Sequence changes in a minibinder against the copper chaperone PCu(A)C

The target was the copper chaperone PCu(A)C from Pseudomonadota.

Target sequence: MTIITRRSLLGATLAIIALPVAAHDYTAGDITIGHPWTRAAGARGTGAGFLKLTNTGTQPDRLLSATSPVAPVVELHSMVRDGDVMRMRPVQDITIAPGQTVELRPGGFHIMMIGLTAAMDQGSRVPLILRFERAGEVRVELAVESAGARGPAAPHHH

Starting binder sequence: DVFERAYRRLRRFLRRYRGYRISRRRLLRFFRDLFRDAARDLGFDDITEDEIDEMAEDFYWYLFIAVLYYEGYFDEENLRRTFRLFFDDQFQ

The predicted pose of the binder on its target:
Amino acid sequence: MTIITRRSLLGATLAIIALPVAAHDYTAGDITIGHPWTRAAGARGTGAGFLKLTNTGTQPDRLLSATSPVAPVVELHSMVRDGDVMRMRPVQDITIAPGQTVELRPGGFHIMMIGLTAAMDQGSRVPLILRFERAGEVRVELAVESAGARGPAAPHHH
Amino acid sequence: DVFERAYRRLRRFLRRYRGYRISRRRLLRFFRDLFRDAARDLGFDDITEDEIDEMAEDFYWYLFIAVLYYEGYFDEENLRRTFRLFFDDQFQ
Repeated sequence: MTIITRRSLLGATLAIIALPVAAHDYTAGDITIGHPWTRAAGARGTGAGFLKLTNTGTQPDRLLSATSPVAPVVELHSMVRDGDVMRMRPVQDITIAPGQTVELRPGGFHIMMIGLTAAMDQGSRVPLILRFERAGEVRVELAVESAGARGPAAPHHH
Repeated sequence: DVFERAYRRLRRFLRRYRGYRISRRRLLRFFRDLFRDAARDLGFDDITEDEIDEMAEDFYWYLFIAVLYYEGYFDEENLRRTFRLFFDDQFQ
């Protein structure tokens, strides 16, 4: 009894898979939020949210905080290298300079959802509220991918 | 059960280093061995070393999220749950 199902790193193949519609870009003021996603995680566990932040304006902005109904504690974190060791560190905010794109990704900045009150199942969506210094609050949905995913699934267009 | 054996090896390894920071190189070597043995035990005779390397890299990032909250300490319930989700995703 064994079938190896390997999820490759994002490939060139555009396979049609009956997945939930992935979240598209969201906009709040001058901030565009692209492809929010997370990995499947069990209840009472920890999840991590990933997305892209693009500042299309002429003034800097900062992601100050995030909240989600699925976790009592949501923190902004970064990964830093300390010699041969990688460390996770909380950060107070994430600055997005004019014209900059900041990618929250595995191994970089990410949004930690600690103490999940329910499982995040592959194929579902999880609400996340982002608070920006200038752009204000915006509600997005994280597309829940497999536990080993390296990125969002290809988006569906309607 | 192959999962239980793999999990006990993972937990034992991490407990040995509790309170210490483990290098990325050492973690990846351990994860490669762990997943290679699990794949063999599950009958994945055609799995490649590149696939094992990729699996170890993916778990490394997932483990850091689950483990490094304690800076070398870990919550065993969260570790087990996280490992189960990843293991099932890779070997379903």

All structures and effects on binding described here came from computation, and none was measured.

The first trial combined R25H and D89Y. Binder R25, in helix 2, grazed target D84, while binder D89, in helix 4, hydrogen-bonded to target S146. The prediction was that the variant, if tested, would fall behind the starting design. It had no reliable pose, so its contacts could not be read. Replacing a small hydrogen-bond acceptor with a bulky ring may have hurt, but neither change was isolated.

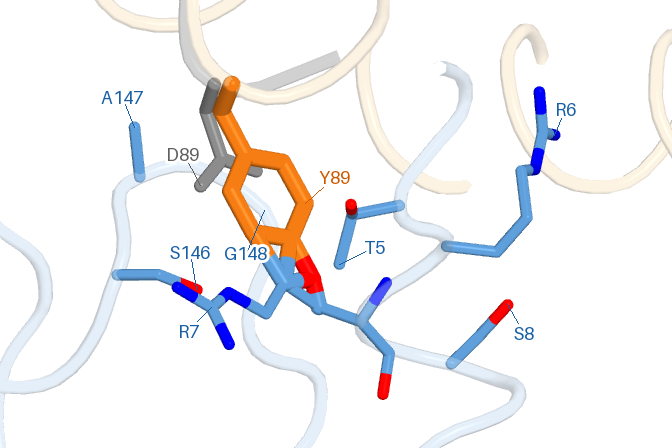
D89Y with target S146, A147 and G148, showing the old side chain in gray, the new one in orange and target residues in blue. These views use one predicted model apiece and draw its polar contacts as dashes; a bond that most other predictions lack is treated as absent in the text.

Trial 2 paired A6G, at a helix 1 position without steady target contact, with N78Y, where the asparagine brushed target G45 and T46. Predicted affinity was essentially unaltered, and the starting design stayed. The tyrosine lay against target G42 and G45 and hydrogen-bonded to the T46 backbone. Those contacts either added little or were offset by glycine's tendency to weaken a helix.

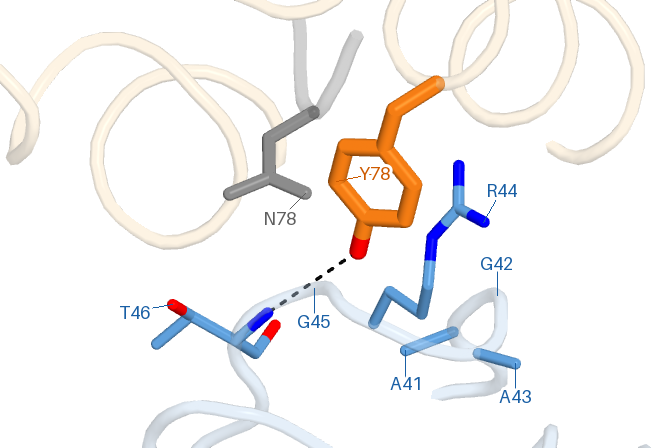
N78Y beside target G42, G45 and T46.

Trial 3 made E57G and L85I. The glutamate had lightly touched target R150, and the leucine had rested on target A41. The interface was predicted to bind worse, and no dependable pose emerged. Both replacements suit helices less well than the originals, so either could have disturbed the binding face.

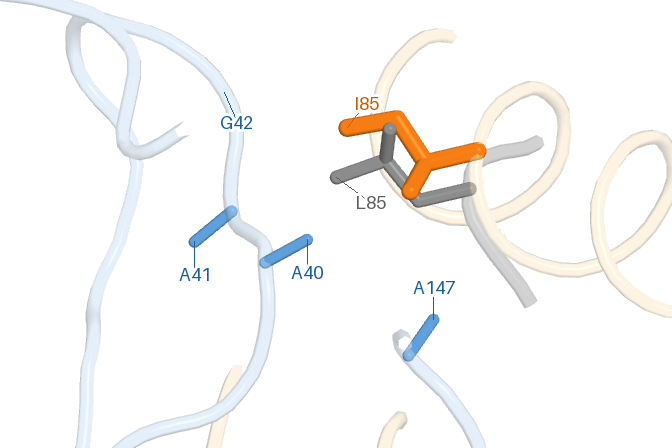
L85I beside target A40, A41 and G42.

Trial 4 introduced E51D in helix 3, where the glutamate had no lasting target contact. The modelled grip was tighter than before, and the variant became the working design. The aspartate kept the charge on a shorter side chain and likewise made no steady contact, leaving the gain unexplained.

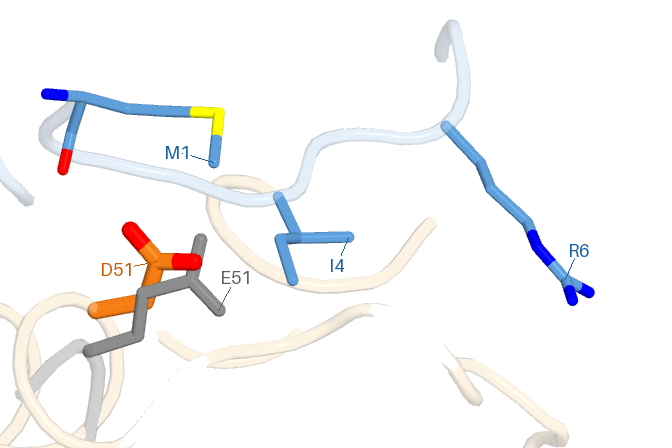
E51D with target M1, I4 and R6.

Trial 5 combined A66N, where the helix 3 alanine just reached target T46, with E71D, at a loop position lacking stable contact. The variant was expected to come out ahead of the working design, and both changes were carried forward. The asparagine hydrogen-bonded to the backbone of target T46, and binder I65 shifted from target A48 to H110. An amide can satisfy a backbone polar group as alanine cannot, a plausible source of the gain, although E71D, still without contact, may have contributed.

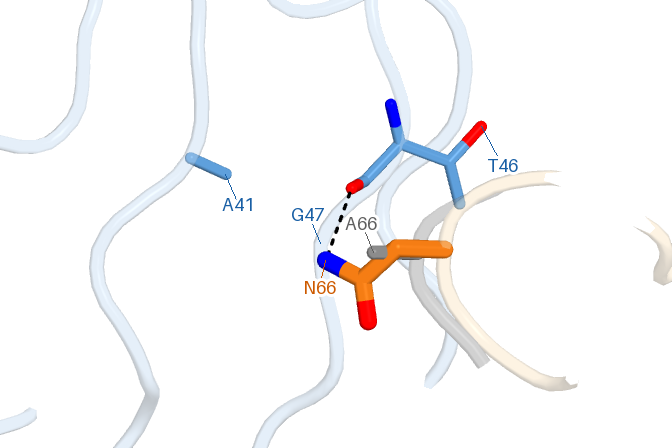
A66N beside target A41, T46 and G47.

Trial 6 made I47V at a loop position with no steady target contact. Predicted affinity was compromised, and the change was dropped. The valine also made no steady contact, but binder F64 lost its packing against target R87 and M88, as did binder Y69 against target M112. The effect was presumably indirect, and these losses need not have caused it.

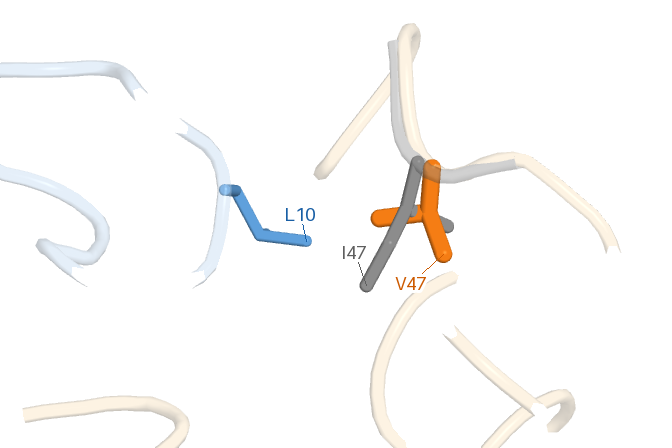
I47V with target L10, the old binder laid onto the new pose.

Trial 7 made R81E in the binder's helix 4. The arginine had hydrogen-bonded to the backbone of target A43 while lying near the like-charged target R44. The interface was predicted to bind much as before, and the change was not kept. The glutamate leaned on target G42, while binder W61 and I65 lost contact with target P106 and H110, respectively. Relief of repulsion may have balanced the lost interactions.

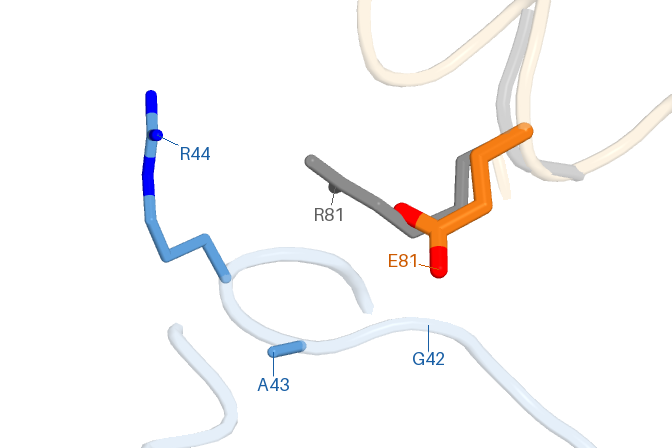
Binder R81E beside target G42, A43 and R44.

Trial 8 introduced M55R in helix 3, where the methionine skimmed target H158. The computed grip was neither appreciably tighter nor looser, so the working design stood. The arginine found no steady partner, suggesting that this position contributed little to the interface.

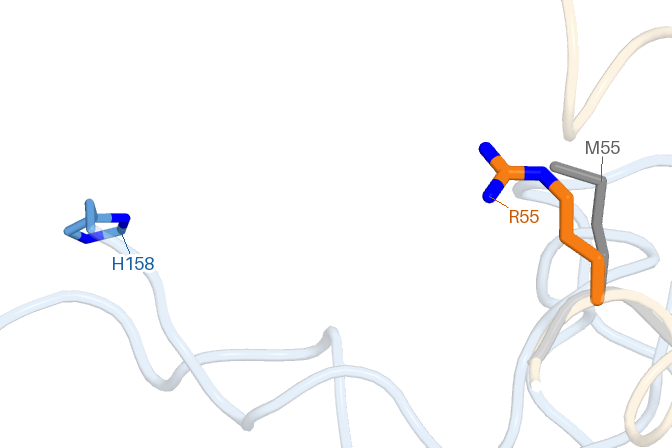
M55R with target H158.

Trial 9 paired S23T with Q90L. The loop serine had sat against target D84, and the helix 4 glutamine had hydrogen-bonded to target H158. If tested, the variant was expected to fall far behind the working design. The threonine still met target D84, but the leucine had no stable contact. Either the lost hydrogen bond or added bulk in the loop could have been responsible.

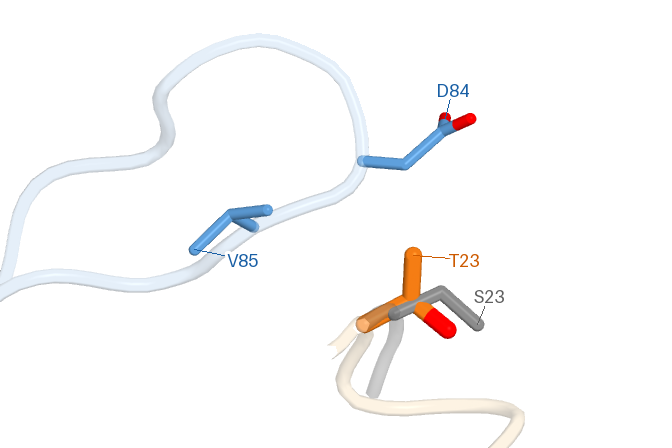
S23T beside target D84 and V85.

Trial 10 made S23R and Q90Y, again replacing the partners of target D84 and H158. Predicted affinity was severely compromised. The arginine only grazed target D84, while the tyrosine lay on target G148 and hydrogen-bonded to its backbone. This suggested a need for the small serine, the glutamine amide or both, which the paired changes could not distinguish.

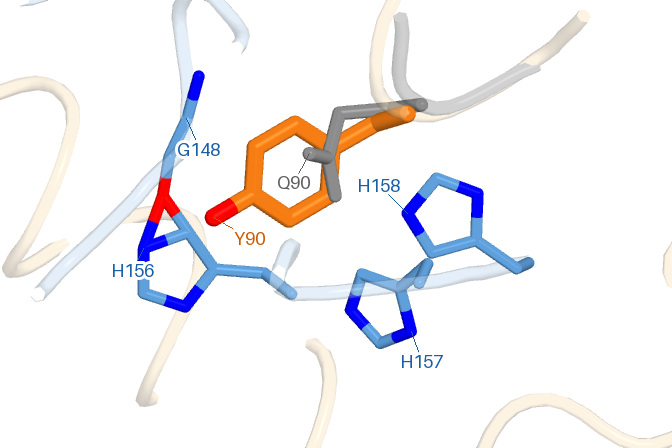
Q90Y with target G148 and H158.

Trial 11 combined F86L and Q90F in helix 4. Binder F86 had covered target A147 and G148, and binder Q90 had bonded to target H158. The interface was predicted to bind far worse, with no trustworthy pose. A flat ring may fit those small target residues better than leucine does, but losing the glutamine could also have accounted for the result.

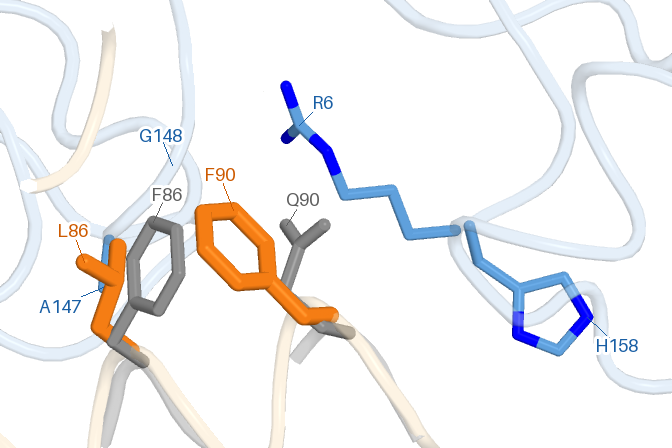
F86L and Q90F with target A147, G148 and H158.

Trial 12 made R21P, M55I and F64M. The loop arginine had formed a salt bridge with target D82 and touched target V85 and the like-charged R87. In helix 3, the methionine had brushed target H158, and the phenylalanine had contacted target M79, M86, R87 and M88. The modelled grip was about as tight as before, and the set was not adopted. Binder P21 retained only target V85, binder M64 retained only target M86, and the isoleucine had no steady partner. Binder L68 gained target T46, while binder Y69 lost target M112. Neither the salt bridge nor the ring appeared essential.

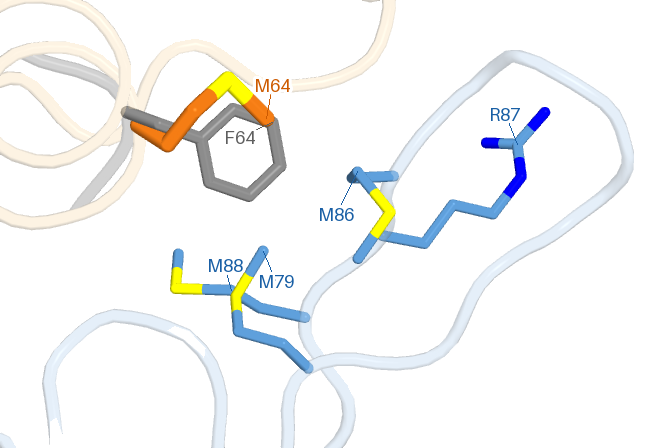
F64M beside target M79, M86, R87 and M88.

Trial 13 introduced R24I in helix 2, where the binder's backbone hydrogen-bonded to that of target D84. The variant was expected to finish level with the working design and was set aside. The isoleucine preserved the bond and added packing against target D84, V85 and M86. A bond between backbones can tolerate different side chains, and the extra nonpolar contact apparently offered little.

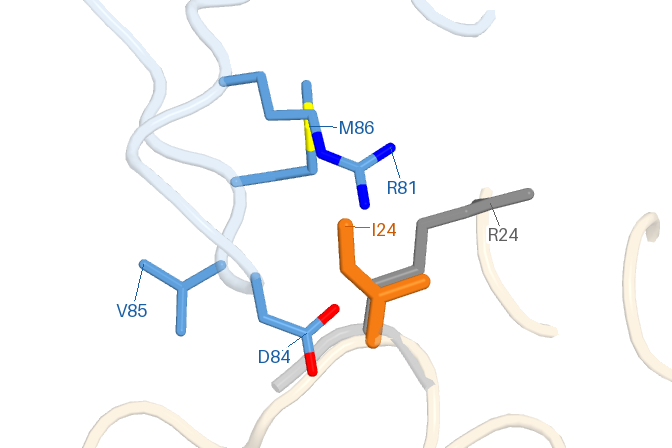
R24I beside target R81, D84, V85 and M86.

Trial 14 combined Y62F, N66T and D89V. The tyrosine had pressed against target R39 and A147 and hydrogen-bonded to the A40 backbone. The asparagine had bonded to the backbone of target T46, and the aspartate to target S146 and the G148 backbone. Predicted affinity fell sharply, and the binder could not be placed with confidence. Each change removed or repositioned a polar group, so lost hydrogen bonds were a likely cause, though no single change could be blamed.

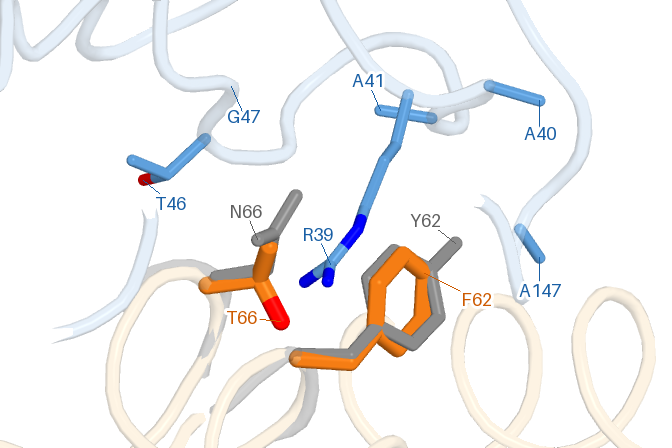
Y62F and N66T with target R39, A40, T46 and A147, the variant laid onto the earlier design's pose.

Trial 15 made R24Q, F64M and F74Y. Binder R24 had held the backbone bond to target D84, binder F64 had lain against target M79 and M86 through M88, and binder F74, in a loop, had no regular contact. The interface was predicted to bind better, and all three changes entered the working design. The glutamine kept the backbone bond and added a hydrogen bond to target R81. The methionine only skimmed target M86 and M88, and the tyrosine had no steady partner. A neutral acceptor plausibly suited the target arginine better than arginine or isoleucine had, but R24Q was not tested alone.

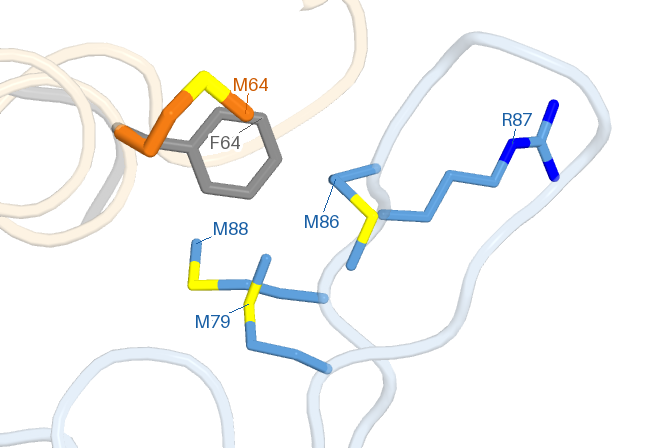
F64M with target M79, M86, R87 and M88.

Trial 16 repeated binder R81E, with the arginine now only brushing target G42, A43 and R44. The predicted grip was again about unchanged, and the arginine stayed. The glutamate rested on target G42, and binder Q24 gained contact with target M86. Charge at binder position 81 seemed to matter little.

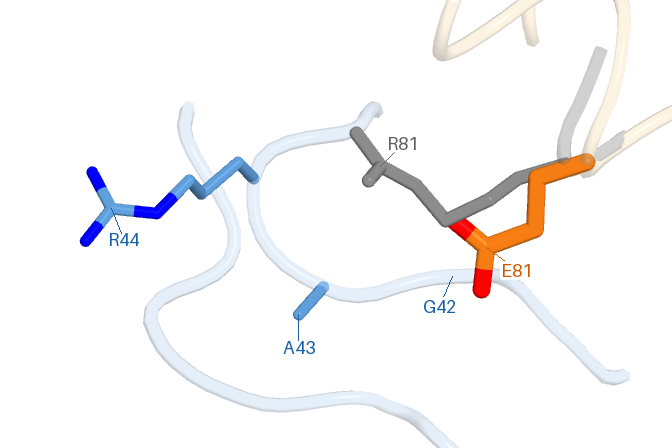
Binder R81E with target G42, A43 and R44.

Trial 17 paired D58W with D89K. Binder D58, in helix 3, had formed a salt bridge with target R150, and binder D89 had hydrogen-bonded to target S146 and G148. The variant was expected to trail the working design by a wide margin. The tryptophan still touched target R150 and the lysine target S146, but the polar bonds were gone; binder Y62 gained contact with target G148. Packing apparently could not replace one or both carboxylates.

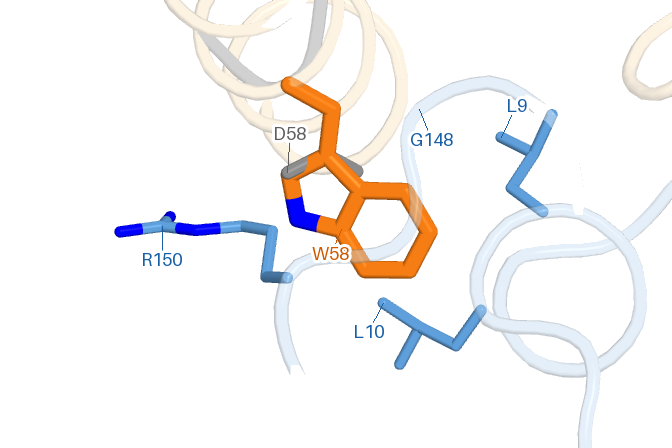
D58W with target G148 and R150, the old binder laid onto the new pose.

The best design came from trial 15, carried R24Q, E51D, F64M, A66N, E71D and F74Y, and was predicted to bind far better than the start, with a confidently modelled interface.

Final binder sequence: DVFERAYRRLRRFLRRYRGYRISQRRLLRFFRDLFRDAARDLGFDDITEDDIDEMAEDFYWYLMINVLYYDGYYDEENLRRTFRLFFDDQFQ

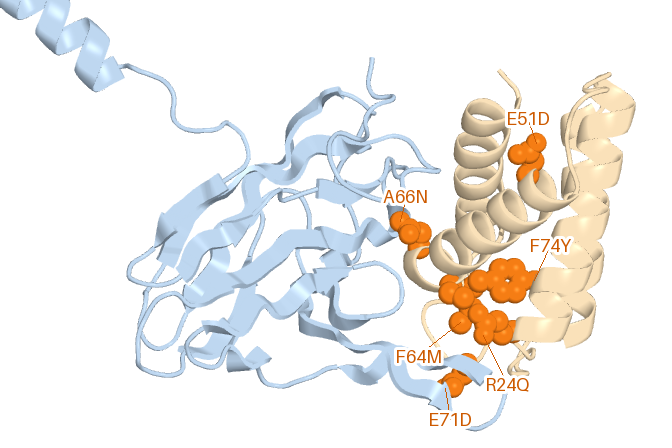
The final complex, with the target in pale blue, the binder in pale orange and side chains differing from the start as orange spheres.

Overall, the predictions favored hydrophobic packing supported by specific polar bonds. Binder W61 lay on target M79, M86 and G107, binder I65 on target P106 and H110, binder Y69 on target M112 and I114, and binder Y70 on target H77 and M88, although none was varied. Binder L85 and F86 covered small target residues. The favored polar groups were acids at binder 54 and 58 for target R150, aspartate at 89 for target S146 and G148, tyrosine at 62 and asparagine at 66 for the target backbone, and glutamine at 24 for target R81. Aspartate at binder 51 and isoleucine at 47 were preferred without steady contact. The predictions disfavored enlarging binder S23, making binder Q90 hydrophobic or aromatic, shrinking binder F86 and trading polar bonds for packing, though each of these cautions rested on combined changes.